# An antibody Fv against L-rhamnose mutarotase

The binder covers a largely helical surface of L-rhamnose mutarotase from Oceanobacillus iheyensis. Two stretches of the target chain meet here, mixing glutamates and lysines with nonpolar side chains around a short loop.

Target sequence: MKRKGFIMTVYPDKHDEYEKRHNEIWPEMVAELKKHGAHNYSIFLDKQTNQLFGYIEIEDEEKWSKMAETSINQKWWKFMKPVMKTNSDDSPVSTDLTEVFHMD

Starting antibody Fv: VH: EVQLVQSGAEVKKPGESLKISCKGSGYKDDTPAIGWVRQMPGKGLEWMGIITYYALFKRYSPSFQGQVTISADKSITTAYLQWSSLKASDTAMYYCARLDHLSDDDDGDLWGQGTLVTVSS VL: DIVMTQTPLSSPVTLGQPASISCRSSQSLLLFENVYVLSWLQQRPGQPPRLLIYEASNRDSGVPDRFSGSGAGTDFTLKISRVEAEDVGVYYCMQDYYSKYTFGGGTKVEIK

Folding the sequences together gives this model.
């Protein structure tokens, strides 16, 4: 399994709505993530900076790379667009992080 | 080609347990979400909860949380609805349904034929 | 929870005449853009429910074109342009916003 960390940005007035939408995540979205090899997916919010810190474990980079092309993921991106910063293709604006420590 | 076939009608007494089934077929590289819906005699539709076969992710309606157990066996594409102790008020028709058109390939929503559960002394 | 309010409760109609069913939600059903997570179901006597309309206005495969859905935001309408004998039954609106399904109370369509 490969560990990935990344940063996204929620709008300052949308913290509660961001959390609500994830607490009510579509069952189909969860199933698609698992189908594409996702495990232990967590997102943490720093309310002072509006930063979202994502952590995910993936089985395989190539399998995971196809998640973005799925119909359900594209719909999820459009659904989340009003609450967070997104690129022109509706993907979240995201900065990949470098892993500097891991302990089992 | 996708079908939902439910187990047969049940006649039970209060306090007995019950597990009814909903077998799906024709799923290919998909992630169906199967919902359970109750219809009490002469009444409308009430959703009870939802589950996925692949992820076994499930969510209950607040009215049914703790009242029933929803489960699935991915290897036979079967979802289950289960009571540990039936009440007379559980007398109803129970439907399973694929209510997810958000991640559709070619299939619309599908409904099982229903399972009539009668609970009486 | 999102409350779905359906009117009328009963709609007796003469064969060949139109029927109109209203559904109101307690909050907007907009998912994104112009996509609303509002469906219409038909339940004929003694049968399971059947999907008629999804995303407020799209007919499901095999649904006759006399059925049409419209609406936006919180107000939605199902219309049957010319009621036929086979259209007798109960009609439900349904929403699945946030994967929390709720149904309207139902509208009984019957021939008078």
């Amino acid at each position: 399994m490969k560990r990935k960390g990344f940063i996204m940005t929620v709008y300052p007035d949308k913290h509660d709505e961001y959390e609500k939408r994830h607490n009510e995540i579509w069952p189909e979205m969860v199933a698609e993530l698992k189908k594409h090899g996702a495990h232990n997916y967590s997102i943490f919010l720093d309310k002072q900076t509006n930063q979202l810190f994502g952590y995910i474990e993936i089985e395989d980079e190539e399998k995971w790379s196809k998640m973005a092309e799925t119909s359900i993921n594209q719909k999820w991106w459009k659904f989340m667009k009003p609450v967070m910063k997104t690129n022109s293709d509706d993907s979240p604006v995201s900065t990949d992080l470098t892993e500097v420590f891991h302990m089992d | 080609e996708v079908q939902l076939v439910q187990s047969g009608a049940e006649v039970k007494k209060p306090g007995e347990s019950l597990k009814i089934s909903c077998k799906g077929s024709g799923y290919k590289d998909d992630t169906p979400a199967i919902g359970w819906v109750r219809q009490m005699p002469g009444k409308g539709l009430e959703w009870m909860g939802i589950i996925t076969y692949y992820a076994l992710f499930k969510r209950y309606s607040p009215s049914f949380q703790g009242q029933v157990t929803i489960s699935a066996d991915k290897s036979i594409t079967t979802a289950y609805l289960q009571w540990s102790s039936l009440k007379a008020s559980d007398t109803a028709m129970y439907y399973c349904a694929r209510l997810d058109h958000l991640s559709d390939d070619d299939d619309g929503d599908l409904w099982g034929q229903g399972t009539l559960v009668t609970v009486s002394s | 929870d999102i409350v779905m309010t359906q009117t009328p409760l009963s709609s007796p109609v003469t064969l060949g005449q139109p029927a109109s069913i209203s559904c109101r939600s307690s909050q907007s059903l907009l998912l994104f853009e112009n996509v609303y997570v509002l469906s219409w179901l038909q339940q004929r006597p003694g049968q399971p429910p059947r999907l008629l309309i999804y995303e407020a206005s799209n007919r499901d495969s095999g649904v006759p074109d006399r059925f049409s859905g419209s609406g936006a935001g919180t107000d939605f309408t199902l219309k049957i342009s010319r009621v036929e004998a086979e259209d007798v039954g109960v009609y439900y609106c349904m929403q699945d916003y946030y994967s929390k399904y709720t149904f309207g109370g139902g509208t009984k369509v019957e021939i008078k």

The structures are modelled, and every binding effect is a prediction drawn from them, not a measurement. Numbering is sequential along each chain. Binder residues are marked VH or VL, and unmarked residues belong to the target. Each candidate is compared with the parent sequence, the best design so far.

## 1. VH F57W and VL Y97F

VH Phe57 rests against Pro27 and Val30, and VL Tyr97 against Phe79. What is the net effect on binding of VH F57W with VL Y97F?

Essentially none is predicted, so the parent sequence stays. The binder shifts, VH Trp57 touches only Pro27, and VL Phe97 has no stable partner. New contacts from VH Pro32 and VH Ala33 may offset the losses.

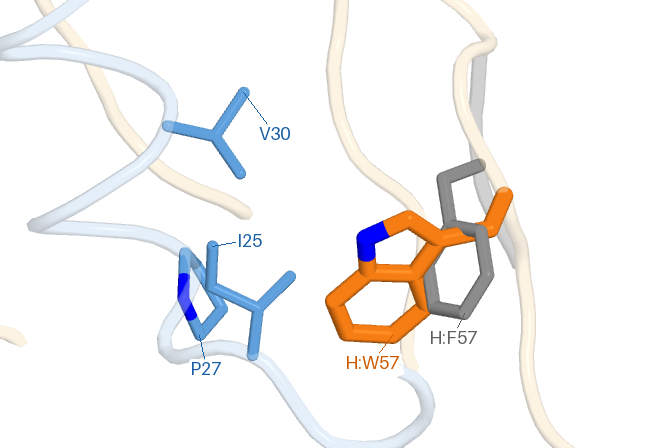
VH F57W near Ile25, Pro27 and Val30, with the old binder overlaid on the new pose, the old side chain gray, the new orange and target residues blue. Each close-up shows one of several predicted models, with close polar atoms joined by dashes; the text counts only contacts that most of the models share.

## 2. VL Y98F and VL S99L

VL Tyr98 hydrogen-bonds to Glu17 and touches Arg21, Glu24 and Phe79, while VL Ser99 meets Pro27. What happens if we go with VL Y98F and VL S99L?

Predicted binding gets far weaker, and the candidate is dropped. It cannot be placed reliably, so no new contacts explain this. Removing two hydroxyls and adding bulk to CDR-L3 may disturb a close polar fit.

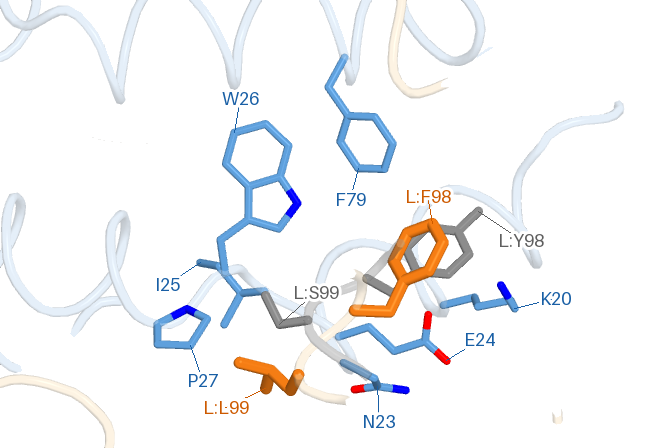
VL Y98F and VL S99L, with target residues including Glu24, Trp26, Pro27 and Phe79.

## 3. VL V37L and VL K100H

VL Val37 has no lasting target contact, while VL Lys100 forms a salt bridge with Glu24. Are VL V37L and VL K100H expected to increase affinity?

No, little change is expected, and the parent sequence stands. Neither new residue holds a contact. The salt bridge may be worth little, or new packing elsewhere, such as VH Leu102 against Glu28, may compensate.

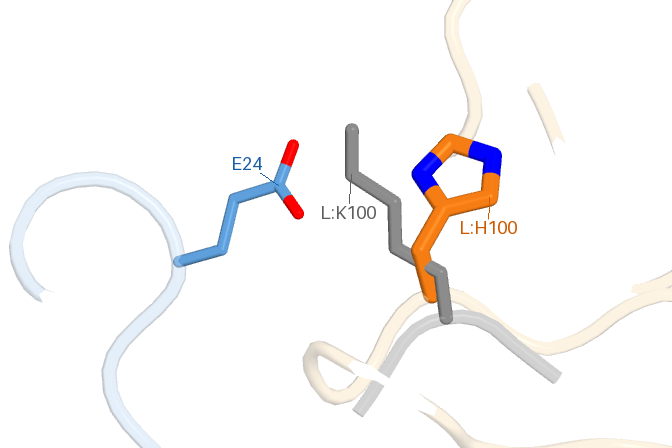
VL K100H, shown with Glu24.

## 4. VH T31K and VH I50F

VH Thr31 touches Ala31, and VH Ile50 touches Pro27. May I ask whether VH T31K with VH I50F is bad news for binding?

Yes, the prediction is bad news, and neither is kept. VH Phe50 still meets Pro27, but VH Lys31 finds no partner and three other CDR-H2 contacts disappear. The larger ring may displace its neighbours.

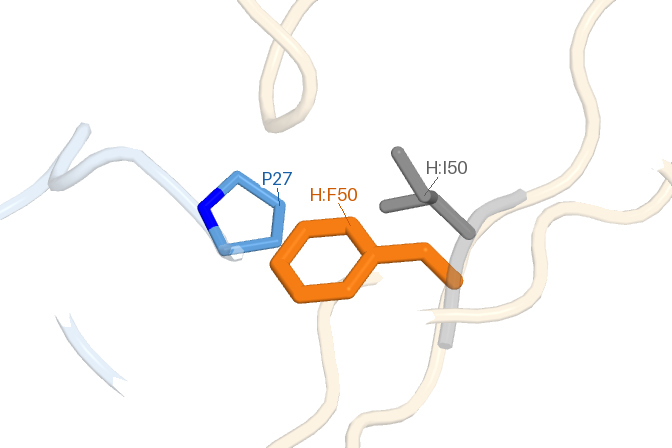
VH I50F beside Pro27.

## 5. VH A55D and VL V37L

VH Ala55 lies against Val30, Ala31 and Lys34, while VL Val37 lacks a regular partner. Suppose I claim that VH A55D with VL V37L makes a better binder. Do you agree?

Agreed, though the predicted gain is slight, and this becomes the parent sequence. VH Asp55 gives up Val30 but forms a salt bridge with Lys34, and VH Asp30 gains one with Lys35. VL Leu37 holds no contact, so charge pairing seems the likelier explanation.

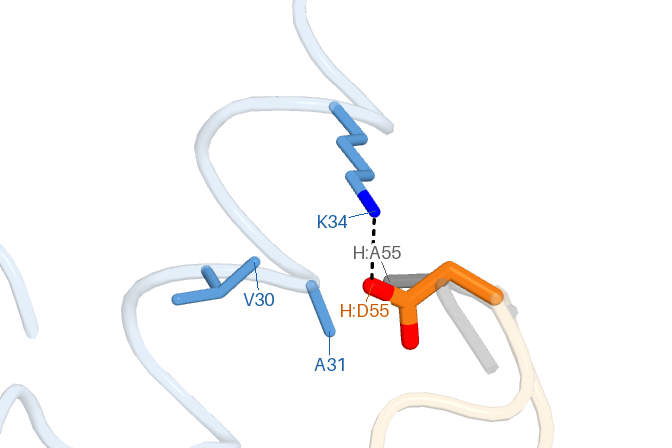
VH A55D beside Val30, Ala31 and Lys34.

## 6. VH T52V and VH S103R

VH Thr52 sits against Pro27, and VH Ser103 in CDR-H3 only grazes Ser71 and Lys75. What is the net effect of VH T52V with VH S103R?

A net gain in binding is predicted, and both carry forward. VH Val52 keeps Pro27, while VH Arg103 merely brushes Lys75, so the contacts do not explain the gain. Exchanging a hydroxyl for a methyl may suit the nonpolar proline ring.

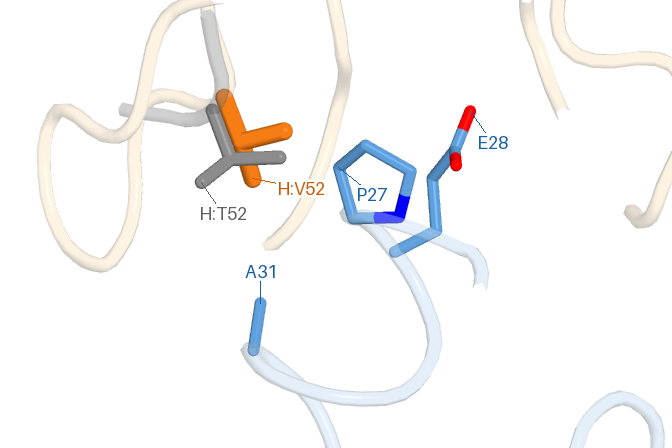
VH T52V near Pro27, Glu28 and Ala31.

## 7. VH Y54E and VH F57W

In CDR-H2, VH Tyr54 now touches Ala31, Lys34 and Lys35, and VH Phe57 touches Pro27. What happens with VH Y54E and VH F57W?

Predicted binding improves, giving a new parent sequence. The binder repositions, with VH Glu54 against Lys34 and VH Trp57 spanning Ile25, Val30 and Lys34. VH Val52 moves onto Val30 and Lys34, and VH Asp100 no longer sits close to the like-charged Glu28.

Broader packing and an acid near lysine plausibly help. The same tryptophan brought no net gain in candidate 1, however, so its value may depend on the accompanying substitutions.

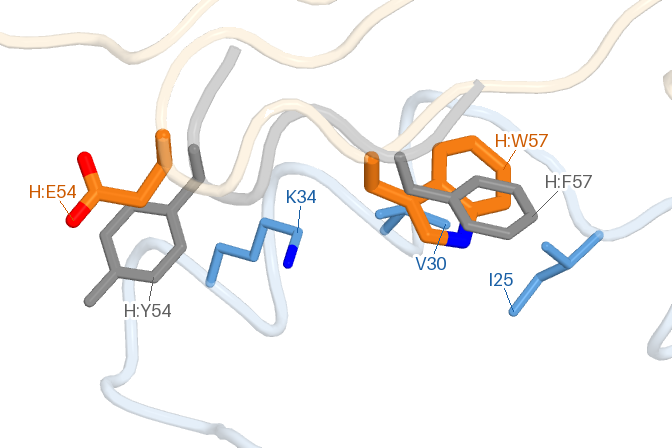
VH Y54E and VH F57W near Ile25, Val30 and Lys34, with the old binder overlaid on the new pose.

## 8. VH D55A and VL Y97P

VH Asp55 pairs with Lys34. VL Tyr97 now hydrogen-bonds to Arg21, touches Phe79 and makes a backbone hydrogen bond to Trp26. Should we expect VH D55A with VL Y97P to raise affinity?

No, a decrease is expected, so neither is adopted. VH Ala55 touches Lys34 without a salt bridge, and VL Pro97 retains only the backbone bond. Either loss could be responsible.

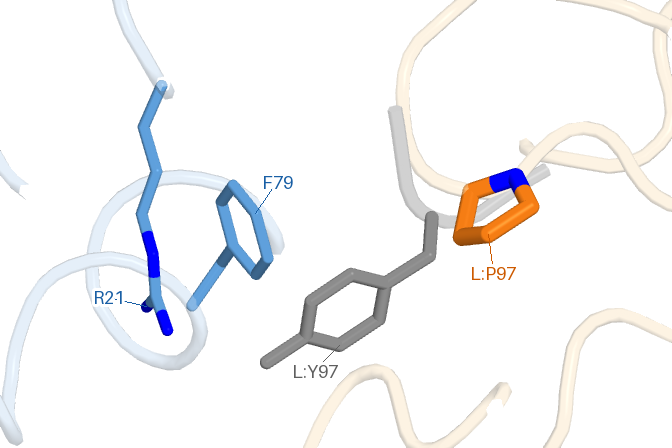
VL Y97P, shown with Arg21 and Phe79.

## 9. VL Y97L and VL S99G

VL Tyr97 engages Arg21, Trp26 and Phe79. VL Ser99 hydrogen-bonds to the backbone of Glu24 and Ile25 and touches Pro27. Would VL Y97L with VL S99G be bad news?

Yes, modelled binding weakens, and the parent sequence stays. VL Leu97 loses Arg21, while VL Gly99 keeps only a backbone-to-backbone bond with Glu24. The missing side-chain hydrogen bonds probably matter, and glycine may also loosen the loop.

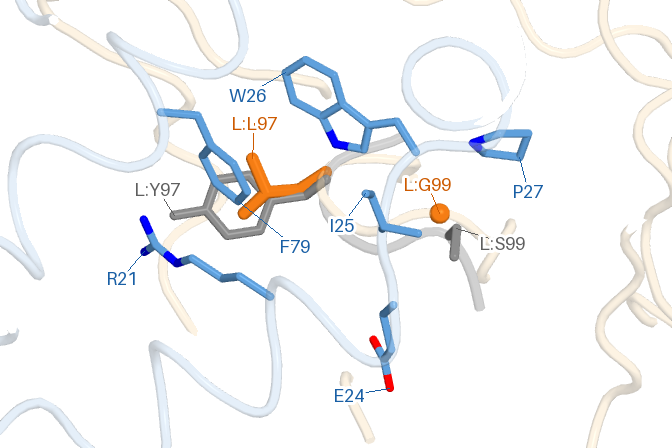
VL Y97L and VL S99G, with target residues including Arg21, Glu24, Ile25 and Phe79.

## 10. VH E54Y and VH L102R

VH Glu54 touches Lys34. VH Leu102 lies against Trp26 and Glu28, with a backbone hydrogen bond to Lys75. The claim is that VH E54Y with VH L102R binds better. Agree or disagree?

Disagree: it is predicted to bind worse and is set aside. Yet VH Tyr54 adds Ala31 and Lys35, and VH Arg102 adds Ile72 and a salt bridge with Glu28. These gains do not explain the decline, though burying a charge beside Trp26 could be costly, as could the lost packing between VH Arg103 and Glu32.

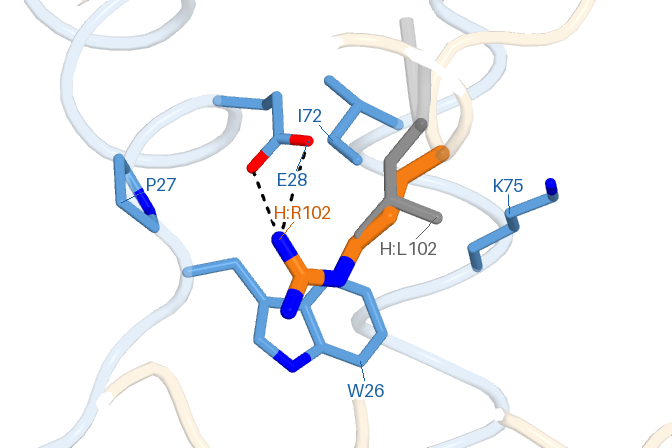
VH L102R among Trp26, Pro27, Glu28, Ile72 and Lys75.

## 11. VH W57D and VL Y97L

VH Trp57 covers Ile25, Val30 and Lys34, while VL Tyr97 meets Arg21, Trp26 and Phe79. What is the net effect of VH W57D with VL Y97L?

A large net loss is predicted, and the candidate is dropped. The binder shifts, VH Asp57 has no stable contact, and VL Leu97 again loses Arg21. Candidate 9 shared that leucine and suffered less, which suggests that replacing the broad ring with a small acid is expensive.

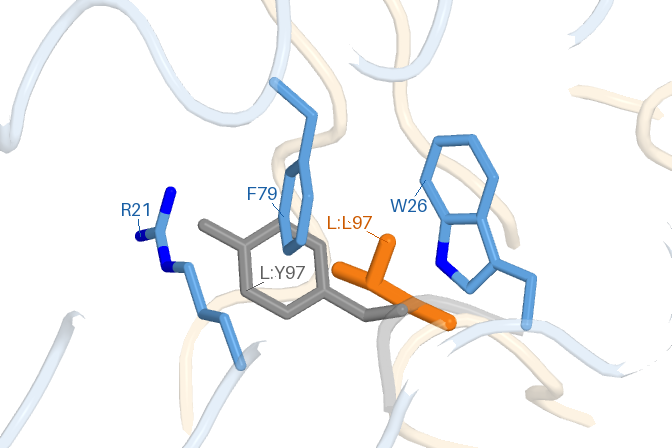
VL Y97L near Arg21, Trp26 and Phe79.

## 12. VH W57I and VL L31Y

VL Leu31 in CDR-L1 nestles against Trp26, Lys75 and Phe79, and VH Trp57 against Ile25, Val30 and Lys34. What happens if we choose VH W57I and VL L31Y?

Computed binding gets much weaker, so neither is kept. In an altered pose, VH Ile57 trades Ile25 for Pro27 and Ala31. VL Tyr31 gains Lys78 and a hydrogen bond to the Lys75 backbone, but leaves Trp26. Shape may matter more here than simply making contact.

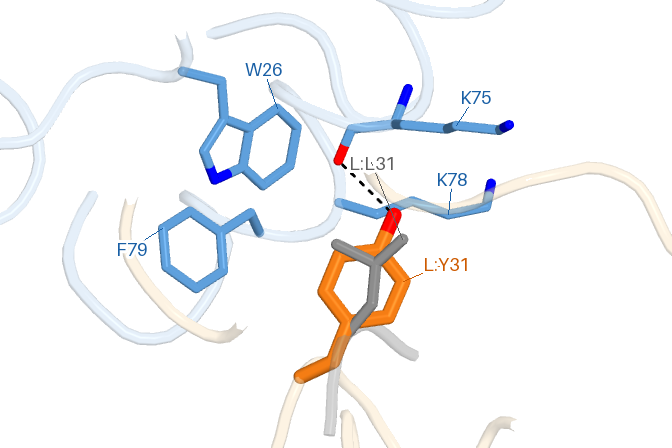
VL L31Y with Trp26, Lys75, Lys78 and Phe79.

## 13. VL F32Y and VL S99Y

VL Phe32 touches Lys78, and VL Ser99 holds the backbone of Glu24 and Ile25. Are VL F32Y and VL S99Y expected to increase affinity?

No, a large decrease is expected, and the parent sequence stands. VL Tyr32 adds Lys75 and Phe79. VL Tyr99 abandons the backbone bonds, lying along Trp26 and Pro27 and hydrogen-bonding to Glu28 as the binder moves. The ring is probably too large for serine's niche.

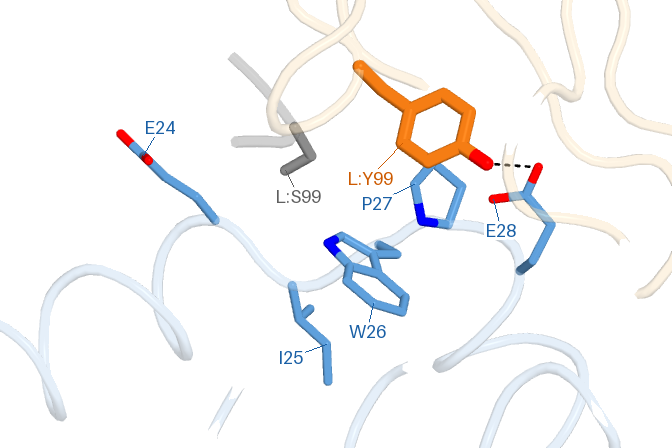
VL S99Y beside the target stretch from Glu24 to Glu28.

## 14. VH L56T and VL D96N

VH Leu56 has no consistent target contact, and VL Asp96 makes a backbone hydrogen bond to Trp26. May I ask whether VH L56T with VL D96N is bad news?

Yes, predicted binding falls, and both are discarded. VH Thr56 gains a hydrogen bond to Lys34, but VL Asn96 only skims Glu28. Both it and VL Leu37 lose contact with Trp26, which may outweigh the new bond.

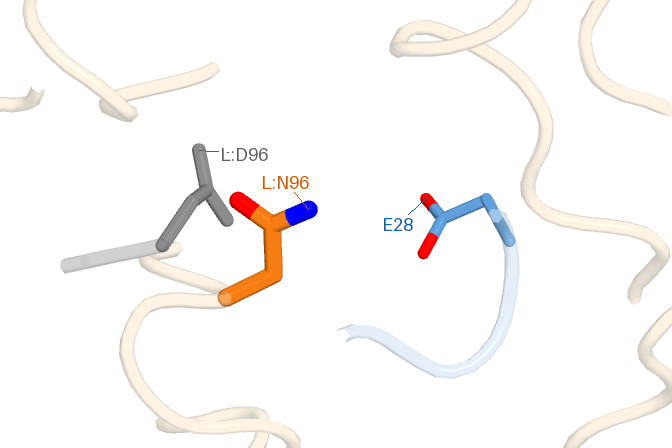
VL D96N, shown with Glu28.

## 15. VH R103Q and VH G108P

In the current pose, VH Arg103 touches Glu28 and Ile72 and forms a salt bridge with Glu32. VH Gly108 has no firm target contact. Suppose I claim that VH R103Q with VH G108P binds better. Would you agree?

You should disagree: predicted binding is far worse, and the parent sequence stays. No dependable pose emerges, so the cause is uncertain. Glutamine removes the charge, and proline could distort CDR-H3.

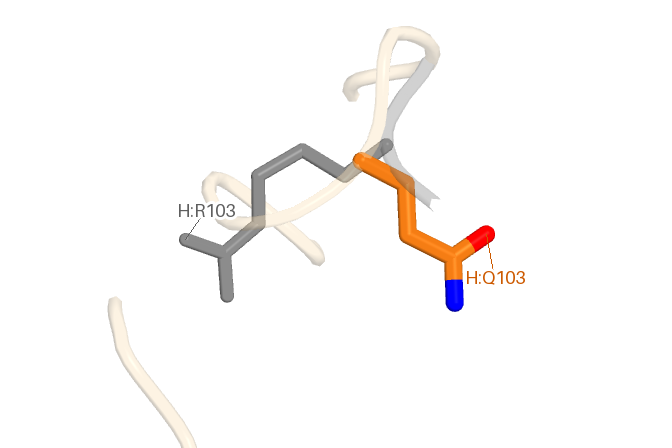
VH R103Q, with the old binder overlaid on the new pose and no target residue near enough to draw.

## 16. VH D55A and VH R103S

VH Asp55 forms a salt bridge with Lys34, and VH Arg103 with Glu32. What is the net effect of restoring the starting residues through VH D55A and VH R103S?

A large net loss is predicted, and neither reversal is kept. VH Ala55 still touches Lys34, but VH Ser103 only brushes Glu28 and Lys75. Losing both bridges and arginine's packing is the likely cause, though their shares cannot be separated.

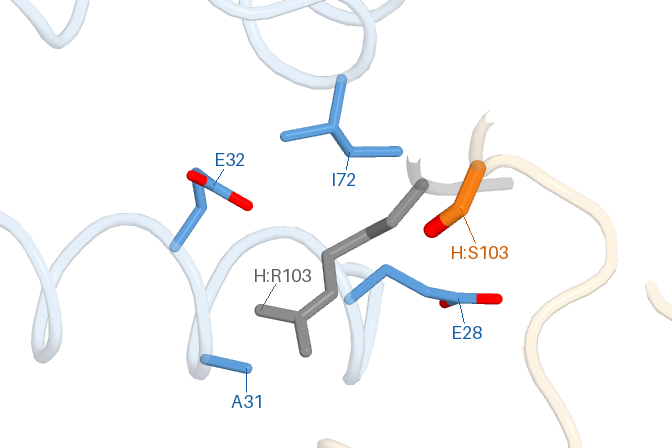
VH R103S with Glu28, Ala31, Glu32 and Ile72.

## What this target wants from a binder

The best design is candidate 7, predicted to bind far better than the start. It carries VH T52V, Y54E, A55D, F57W and S103R, together with VL V37L.

Final sequence: VH: EVQLVQSGAEVKKPGESLKISCKGSGYKDDTPAIGWVRQMPGKGLEWMGIIVYEDLWKRYSPSFQGQVTISADKSITTAYLQWSSLKASDTAMYYCARLDHLRDDDDGDLWGQGTLVTVSS VL: DIVMTQTPLSSPVTLGQPASISCRSSQSLLLFENVYLLSWLQQRPGQPPRLLIYEASNRDSGVPDRFSGSGAGTDFTLKISRVEAEDVGVYYCMQDYYSKYTFGGGTKVEIK

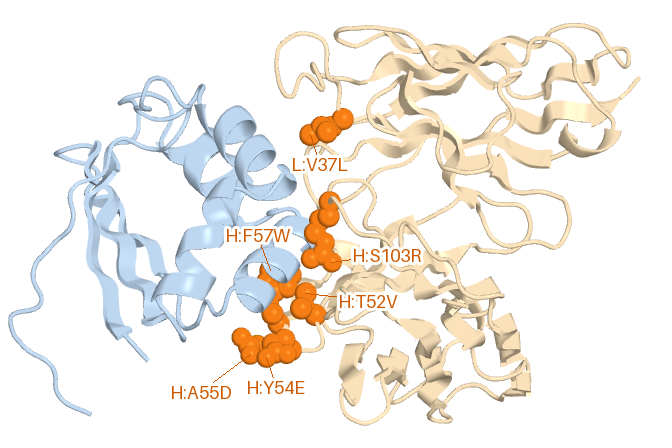
The final complex, with the target pale blue, the binder pale orange and side chains that differ from the start as orange spheres.

Because substitutions came in pairs, preferences at single positions remain inferences. In CDR-H2, the predictions favor nonpolar packing around Val30 from VH Val52 and the broad ring of VH Trp57, with acidic VH Glu54 and VH Asp55 beside Lys34. In CDR-H3, they favor nonpolar VH Leu102 against Trp26 and the long, positive VH Arg103 reaching Glu32.

On the light chain, they favor keeping VL Leu31 and VL Asp96 at Trp26, along with three hydroxyl-bearing residues: VL Tyr97 for Arg21, VL Tyr98 for Glu17, and small VL Ser99 for the target loop's backbone.

They argue against shrinking VH Trp57, enlarging VL Ser99, or giving up the salt bridges to Lys34 and Glu32. Extra contacts appear to be a poor trade when they cost the hold on Trp26 or the backbone beside it.